Side-chain replacements in a minibinder against 5'-methylthioadenosine phosphorylase

The target is 5'-methylthioadenosine phosphorylase from Bacillota, possibly a single domain of it: MLELVERFESFLSFLPRLHKKVFAGCQALEQLNMTPSQFNTLQVVAHRPEWRMTDLSTRLHVSAGSLTTMMNRLIELELIERTRSTTDRRVVTVKLTDKGTTILQSGRDHMRSTLAAILATLPPADREELRVSLETMNGIMNKIV

The starting binder has 69 residues: SERERAQQIVDLLGVLLFYHPIIYESQLRRTDPGDAARRAEITAEHDRIVDALGRARARLRERYGLPED

Backbone model:
């Protein structure tokens, strides 16, 4: 049992490294010098038509200062627009621009293509073995969850 | 070390937080647009998961003095 837990932990430890490799390989995002954190912020912003800055800070579990720095960068890239509320000037809201929506979709497409390219570097036999292993793992995990 | 292990967990939580919005959007696309109750249920579950993962990461960063992204 301890060995199985250690094998599982070892497998999980690869996920951040694979993700970093996939994200770094996305040319569209690289050209914008976009970080994974910035991209995730766009994904969260996209879930509502509009966010109060305070609600977004709470949702992302980051400091107000860190969020302000992040928003300034995303506004500079024209992916987010910031608006002071007309009904309460103390309220600042943010929303995704049309360009921001496009970058989200293209970034996700590029990440899938990058993962496909990484997997294509494996010999065909290794890719087939990986495919079978993933199917088996998914089947077993469905019994647990 | 405890701090190194905490950093590894923070990195994994970051990956989960990155991909869960994609899973959520896929669930919504597969759900009848007119089924407001089911869509609200999916949204509430997503919000709960993202909040729990975010809290866990924030607590680890604070406890072990780990940097934000």
């Amino acid at each position: 049992m301890l060995e199985l837990v250690e094998r599982f932990e070892s497998f999980l430890s690869f996920l951040p490294r694979l993700h970093k490799k996939v994200f770094a390989g996305c040319q569209a995002l690289e050209q914008l010098n976009m970080t994974p954190s910035q991209f995730n912020t766009l994904q969260v912003v996209a879930h509502r038509p509009e966010w109060r800055m305070t609600d977004l800070s709470t949702r992302l579990h980051v400091s107000a200062g860190s969020l302000t720095t992040m928003m300034n960068r995303l506004i500079e890239l024209e992916l987010i627009e910031r608006t002071r509320s007309t009904t309460d000037r103390r309220v600042v809201t943010v929303k995704l621009t049309d360009k921001g929506t496009t970058i989200l979709q293209s970034g996700r497409d590029h990440m899938r293509s990058t993962l496909a390219a990484i997997l294509a570097t494996l010999p065909p036999a290794d890719r087939e073995e990986l495919r079978v292993s993933l199917e088996t793992m998914n089947g077993i995990m469905n019994k647990i969850v | 070390s405890e701090r190194e292990r905490a950093q590894q967990i923070v990195d994994l939580l970051g990956v989960l937080l990155f991909y869960h919005p994609i899973i959520y959007e896929s669930q919504l696309r597969r759900t009848d647009p007119g089924d407001a109750a089911r869509r609200a249920e999916i949204t509430a579950e997503h919000d709960r998961i993202v909040d729990a993962l975010g809290r866990a990461r924030a607590r680890l960063r604070e406890r072990y003095g780990l940097p934000e992204d």

The site is mostly helical. It offers nonpolar surface at target Leu12, Leu15, Pro16, Phe23, Pro36, Phe39 and Met111, polar groups at His19, Asn40, Gln43, His47 and the loop residue His61, and positive charge at Arg59, Arg108 and Arg112. The binder meets it with two helices and a C-terminal loop.

All structures and binding effects here are a prediction model's estimates, and none has been measured. Each design is made from, and compared with, the best one so far, called the parent sequence.

Design 1. With V15M and D51L together, the binder scores far below the starting sequence. In the parent, binder Val15 in helix 1 rests against target Pro16 and His19, while binder Asp51 in helix 2 hydrogen-bonds to target His61. The new design cannot be placed reliably on the target. Methionine may crowd a snug spot, and leucine cannot make a side-chain hydrogen bond, but their effects cannot be separated.

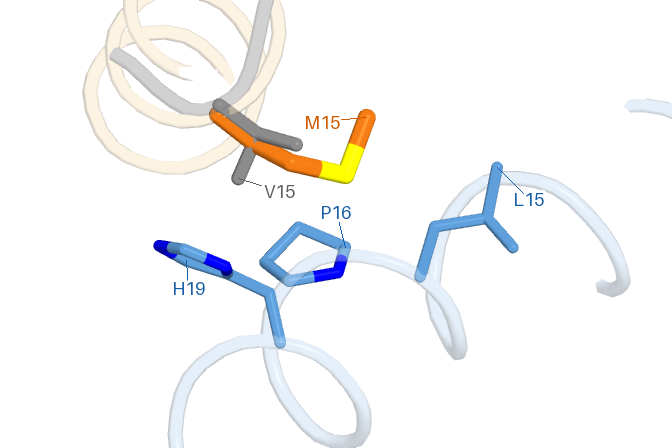
V15M beside target Leu15, Pro16 and His19, with the old side chain gray, the new one orange and target residues blue. Dashes in these pictures mark polar contacts in a single prediction; the text counts only contacts that most of the models share.

Design 2. F18H and I22W, both in helix 1, sharply reduce predicted binding. Binder Phe18 normally sits among target His19, Phe23, Pro36, Phe39 and Met111, and binder Ile22 leans on target Arg108. No dependable binding arrangement emerges after the change. A polar ring in a largely nonpolar pocket, the bulk of tryptophan, or both could be responsible.

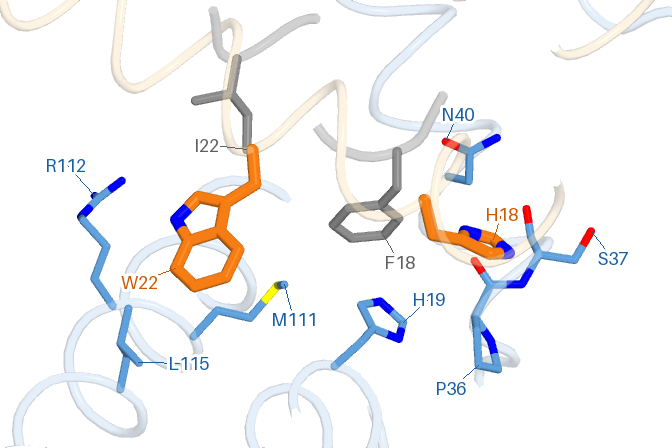
F18H and I22W with target His19, Pro36, Asn40, Met111 and Arg112.

Design 3. F18Y underperforms the parent in silico. Tyrosine keeps the contacts with target His19, Phe39 and Met111 and the backbone hydrogen bond to Gln43, but loses Phe23 and Pro36. The pocket probably accommodates the added hydroxyl poorly.

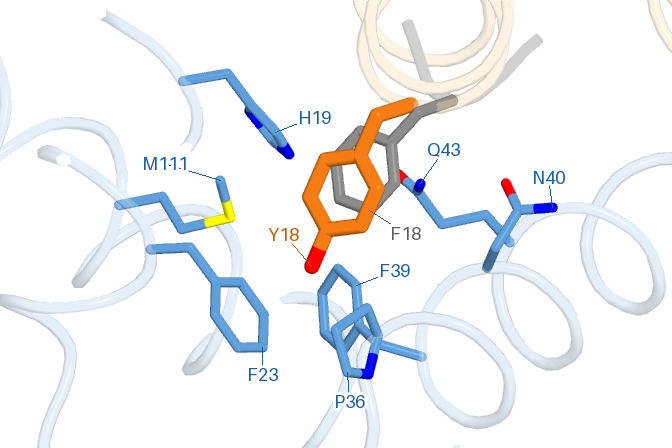
F18Y among target His19, Phe23, Pro36, Phe39 and Met111.

Design 4. H46Y, in helix 2, outperforms the parent in silico. Binder His46 simply lies against target His47, whereas tyrosine keeps that contact and adds a hydrogen bond, plausibly thanks to its longer reach. Binder Leu12 also picks up target Pro16. This design becomes the parent sequence.

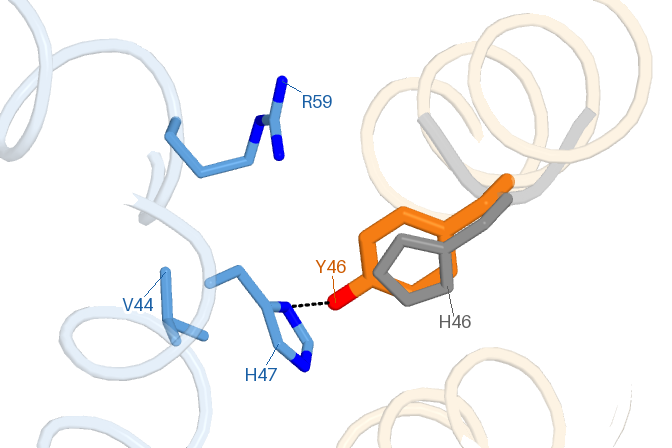
H46Y with target Val44, His47 and Arg59.

Design 5. P21E, in helix 1, leaves predicted binding essentially unchanged. Proline contacts target Gln43 and His47; glutamate stays against Gln43 and hydrogen-bonds to His47. Binder Phe18 gains target Asn40, and binder Glu25 gives up target His47 while settling against Arg108. Binder Asp11 loses target Pro16, and binder Arg29 approaches the similarly charged target Arg112. Gains and losses seem to cancel, and the replacement is not kept.

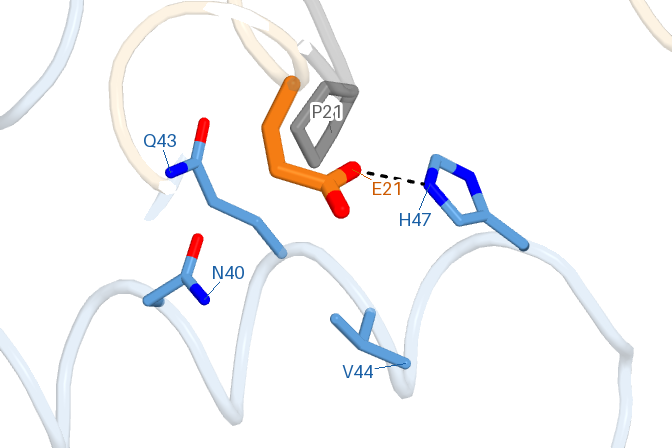
P21E with target Asn40, Gln43, Val44 and His47.

Design 6. Combining P21E with R59A scores about level with the parent. Binder Glu21 again takes over the hydrogen bond to target His47 from binder Glu25, which here also loses its salt bridge to target Arg108. Binder position 59, in helix 2, has no lasting target contact as arginine or alanine. Neither replacement is carried forward.

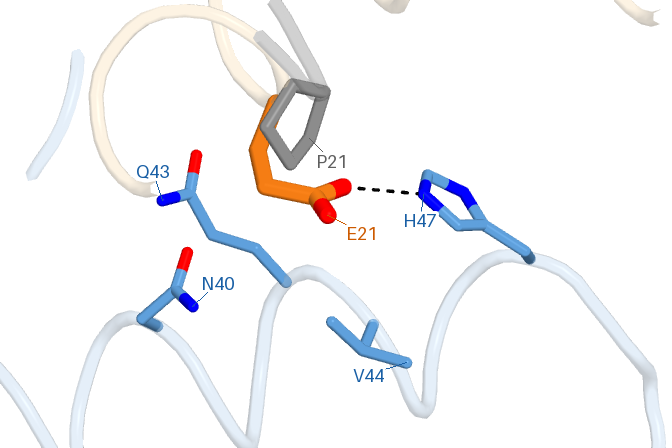
P21E beside target Asn40, Gln43, Val44 and His47.

Design 7. P21I scores far below the parent. Isoleucine touches target Gln43 and His47 as proline does, but binder Phe18 loses target Pro36 and its backbone hydrogen bond to Gln43. A side chain branched close to the backbone may disturb the seating of Phe18, one helical turn away.

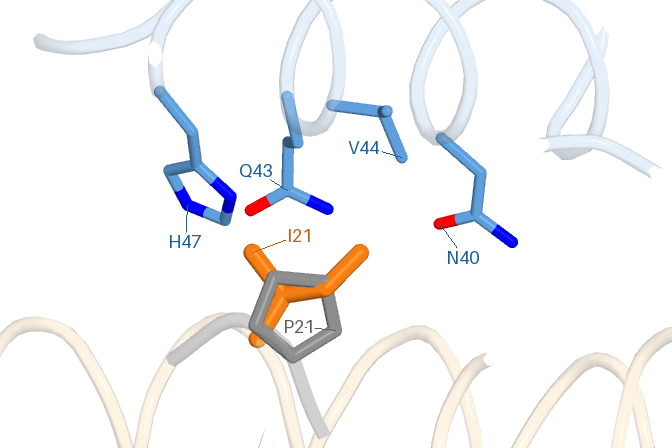
P21I with target Asn40, Gln43, Val44 and His47.

Design 8. With Y24I, in helix 1, predicted binding is reduced. The tyrosine ring lies against target His47, while isoleucine finds no consistent partner. Binder Glu25 also loses target His47, and binder Leu12 loses target Pro16. The ring likely helps to organize the contacts around that histidine.

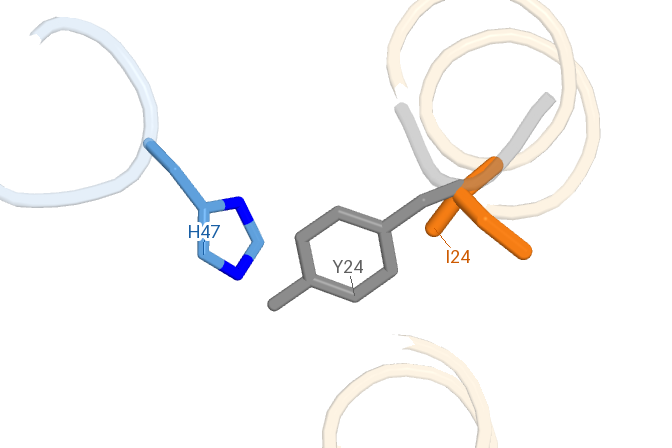
Y24I beside target His47.

Design 9. I22M scores about the same as the parent. Methionine rests on target Arg108 just as isoleucine does, so its extra length appears to add nothing in this setting. The parent keeps Ile22.

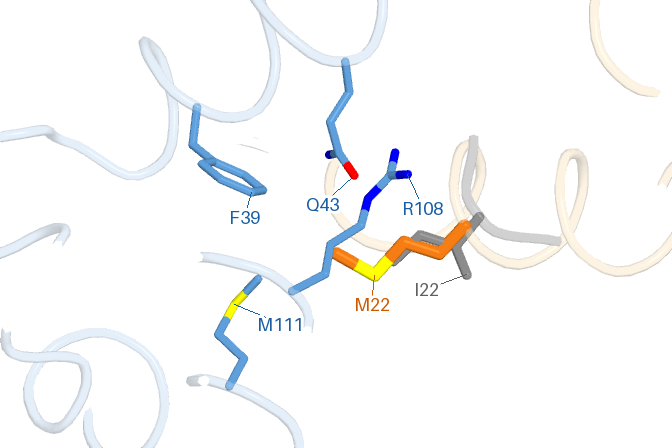
I22M with target Phe39, Gln43, Arg108 and Met111.

Design 10. P21L underperforms in silico. Leucine keeps target Gln43 and trades His47 for Asn40 and Val44. Binder Phe18, Glu25 and Glu68 gain contacts, but Phe18 loses target Phe23, Pro36 and the backbone hydrogen bond to Gln43. As with P21I, unsettling Phe18 is the likely cost, and added contacts elsewhere do not seem to repay it.

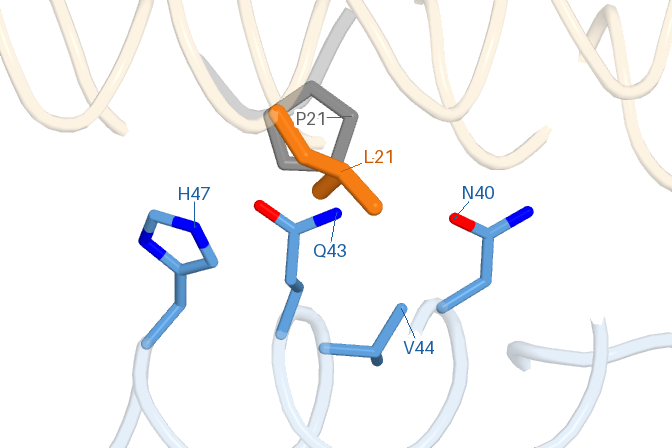
P21L with target Asn40, Gln43, Val44 and His47.

Design 11. I22A scores below the parent. The contact with target Arg108 disappears, and alanine only grazes target Gln43. A methyl group is probably too short to cover the nonpolar stem of the arginine.

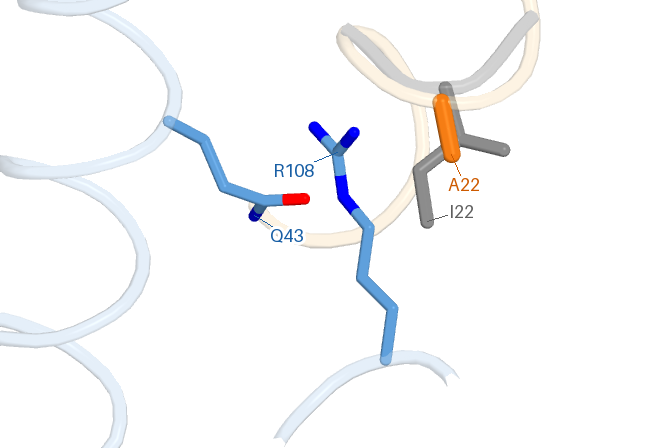
I22A with target Gln43 and Arg108.

Design 12. R59A alone makes no appreciable difference to predicted binding. Neither side chain engages the target consistently from this binder position, in agreement with design 6. The arginine stays.

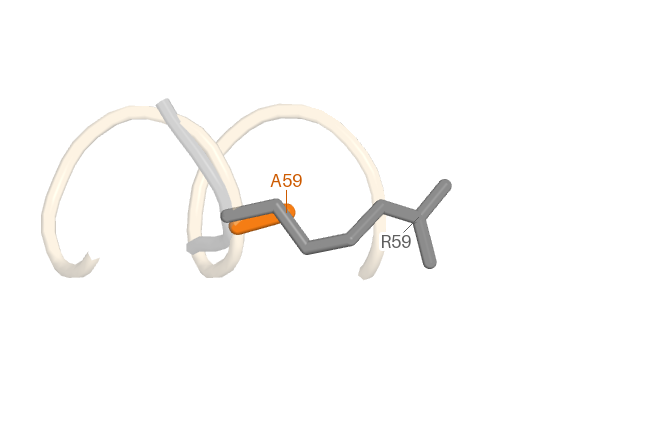
R59A on the binder, with no target residue near enough to draw.

Design 13. D51P reduces predicted binding. Aspartate hydrogen-bonds to target His61 through backbone and side chain, whereas proline merely brushes target Thr58, Arg59 and His61. Binder Glu68 also loses its hydrogen bond to target Ser66. The missing polar contacts are a likely cause, and proline may strain helix 2 as well.

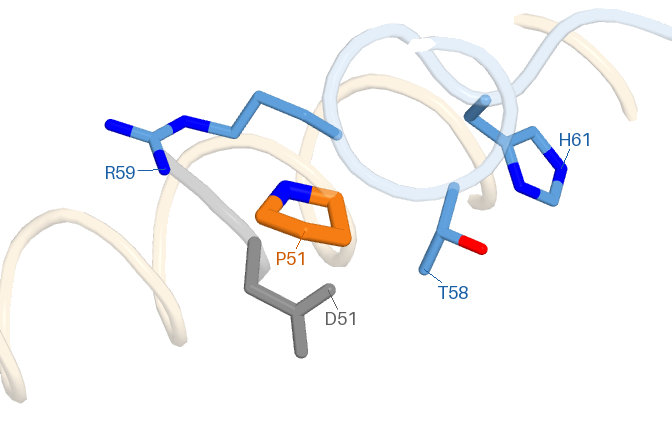
D51P with target Thr58, Arg59 and His61.

Design 14. F18M underperforms the parent in silico. Methionine retains target His19, Pro36, Phe39 and the backbone hydrogen bond to Gln43, but misses Phe23 and Met111. A new hydrogen bond from binder Asp69 to the backbone of target Ser37 does not make up for it. A slim, flexible chain presumably fills the pocket less well than a phenyl ring.

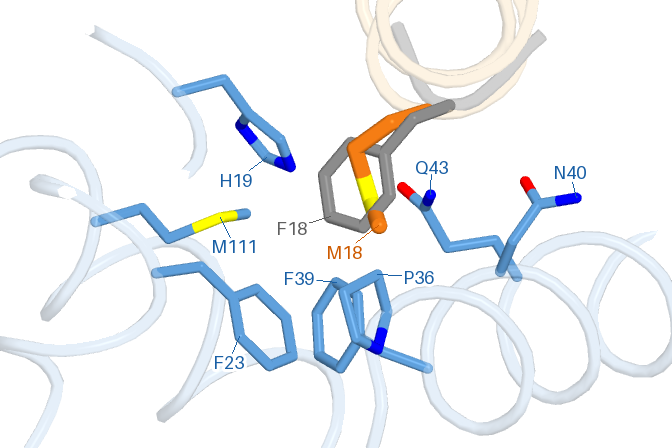
F18M among target His19, Phe23, Pro36, Phe39 and Met111.

Design 15. Y46T scores far below the parent. Tyrosine's packing and hydrogen bond with target His47 vanish, threonine makes no stable contact in their place, and binder Glu25 loses His47 too. Threonine is probably too short, and its branched side chain is also less suited to a helix.

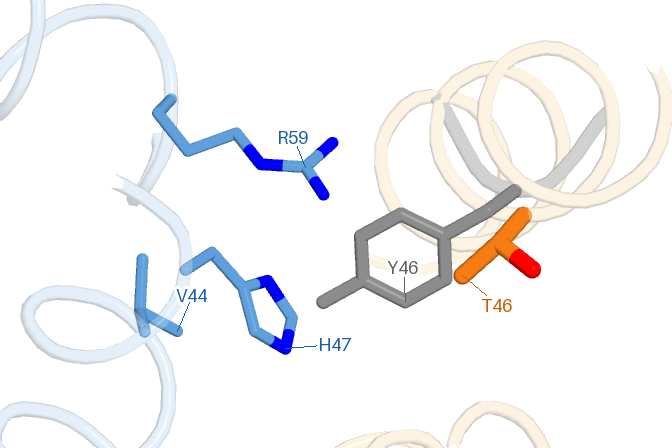
Y46T with target Val44, His47 and Arg59.

Design 16. P21E together with Y46H improves predicted binding. Where proline touched target Gln43 and His47, binder Glu21 contacts Gln43 and Val44 and hydrogen-bonds to His47. Binder position 46, a histidine again, leaves target His47 and hydrogen-bonds to target Arg59. Binder Phe18 gains target Asn40, and binder Glu68 bonds to target Ser63. Binder Glu25 loses target His47 and exchanges its Arg108 salt bridge for packing. Since P21E is neutral alongside Tyr46, the benefit seems to depend on the pairing: once glutamate serves target His47, position 46 may be more useful elsewhere. Both replacements enter the parent sequence.

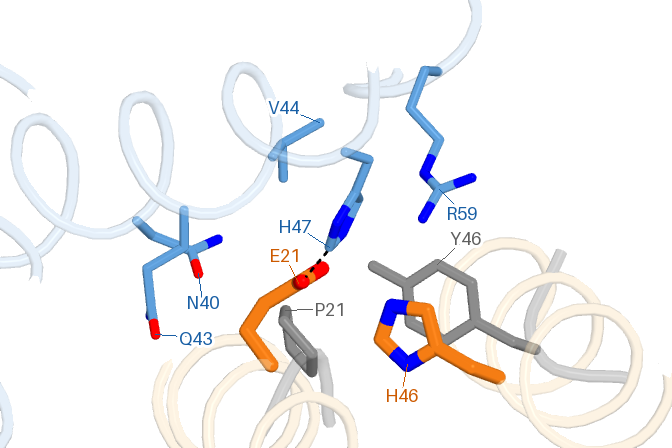
P21E and Y46H with target Gln43, Val44, His47 and Arg59.

Design 17. I22M, made on this parent, outperforms it in silico. Here binder Ile22 only skims target Gln43 and Met111, while methionine lies against Arg108, Met111 and Arg112 and makes a backbone hydrogen bond to Arg112. Binder Glu25 gains a salt bridge to target Arg112, and binder Glu68 settles against target Ser66. The same replacement is neutral in design 9, so the changes at 21 and 46 probably position the helix to make use of the longer chain. Met22 is kept.

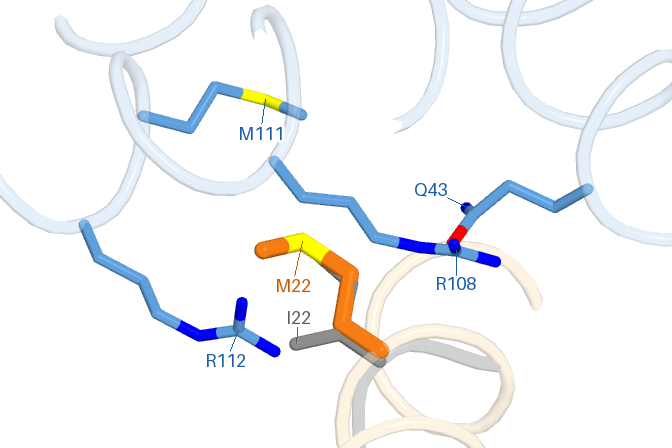
I22M with target Gln43, Arg108, Met111 and Arg112.

Design 17 is the best overall, scoring far above the start with a confidently predicted interface. Because position 46 has returned to histidine, it differs from the start only by P21E and I22M.

Its sequence is: SERERAQQIVDLLGVLLFYHEMIYESQLRRTDPGDAARRAEITAEHDRIVDALGRARARLRERYGLPED

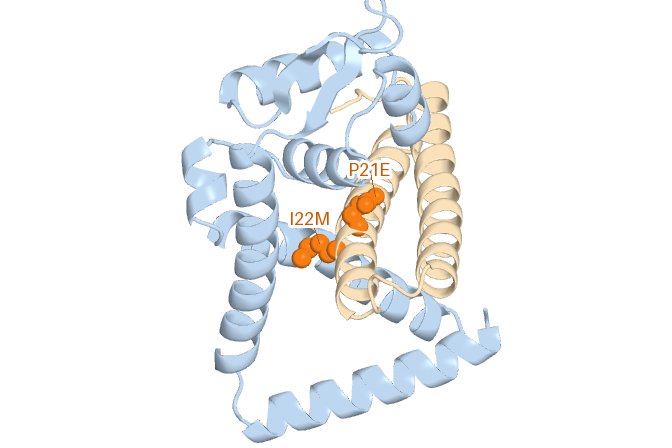
The final complex, with the target pale blue, the binder pale orange and side chains that differ from the start as orange spheres.

For this target, the predictions favor phenylalanine at binder position 18, seated among target His19, Phe23, Pro36, Phe39 and Met111. Around target His47, they favor binder Tyr24 plus a hydrogen-bonding partner, best supplied by Glu21 with His46 alongside. In that setting, position 22 benefits from a long, flexible, nonpolar methionine reaching target Arg108, Met111 and Arg112. Binder Asp51 suits target His61, while binder position 59 tolerates alanine. Binder Leu12, Val15, Tyr19, Glu25, Asp47 and Glu68 also line the modelled interface, but none is tested on its own.

The predictions disfavor tyrosine or methionine at 18, branched nonpolar residues at 21, short side chains such as Ala22, Ile24 and Thr46, and proline at 51. They also suggest judging positions 21, 22 and 46 together, since a replacement that is neutral in one parent can improve predicted binding in another.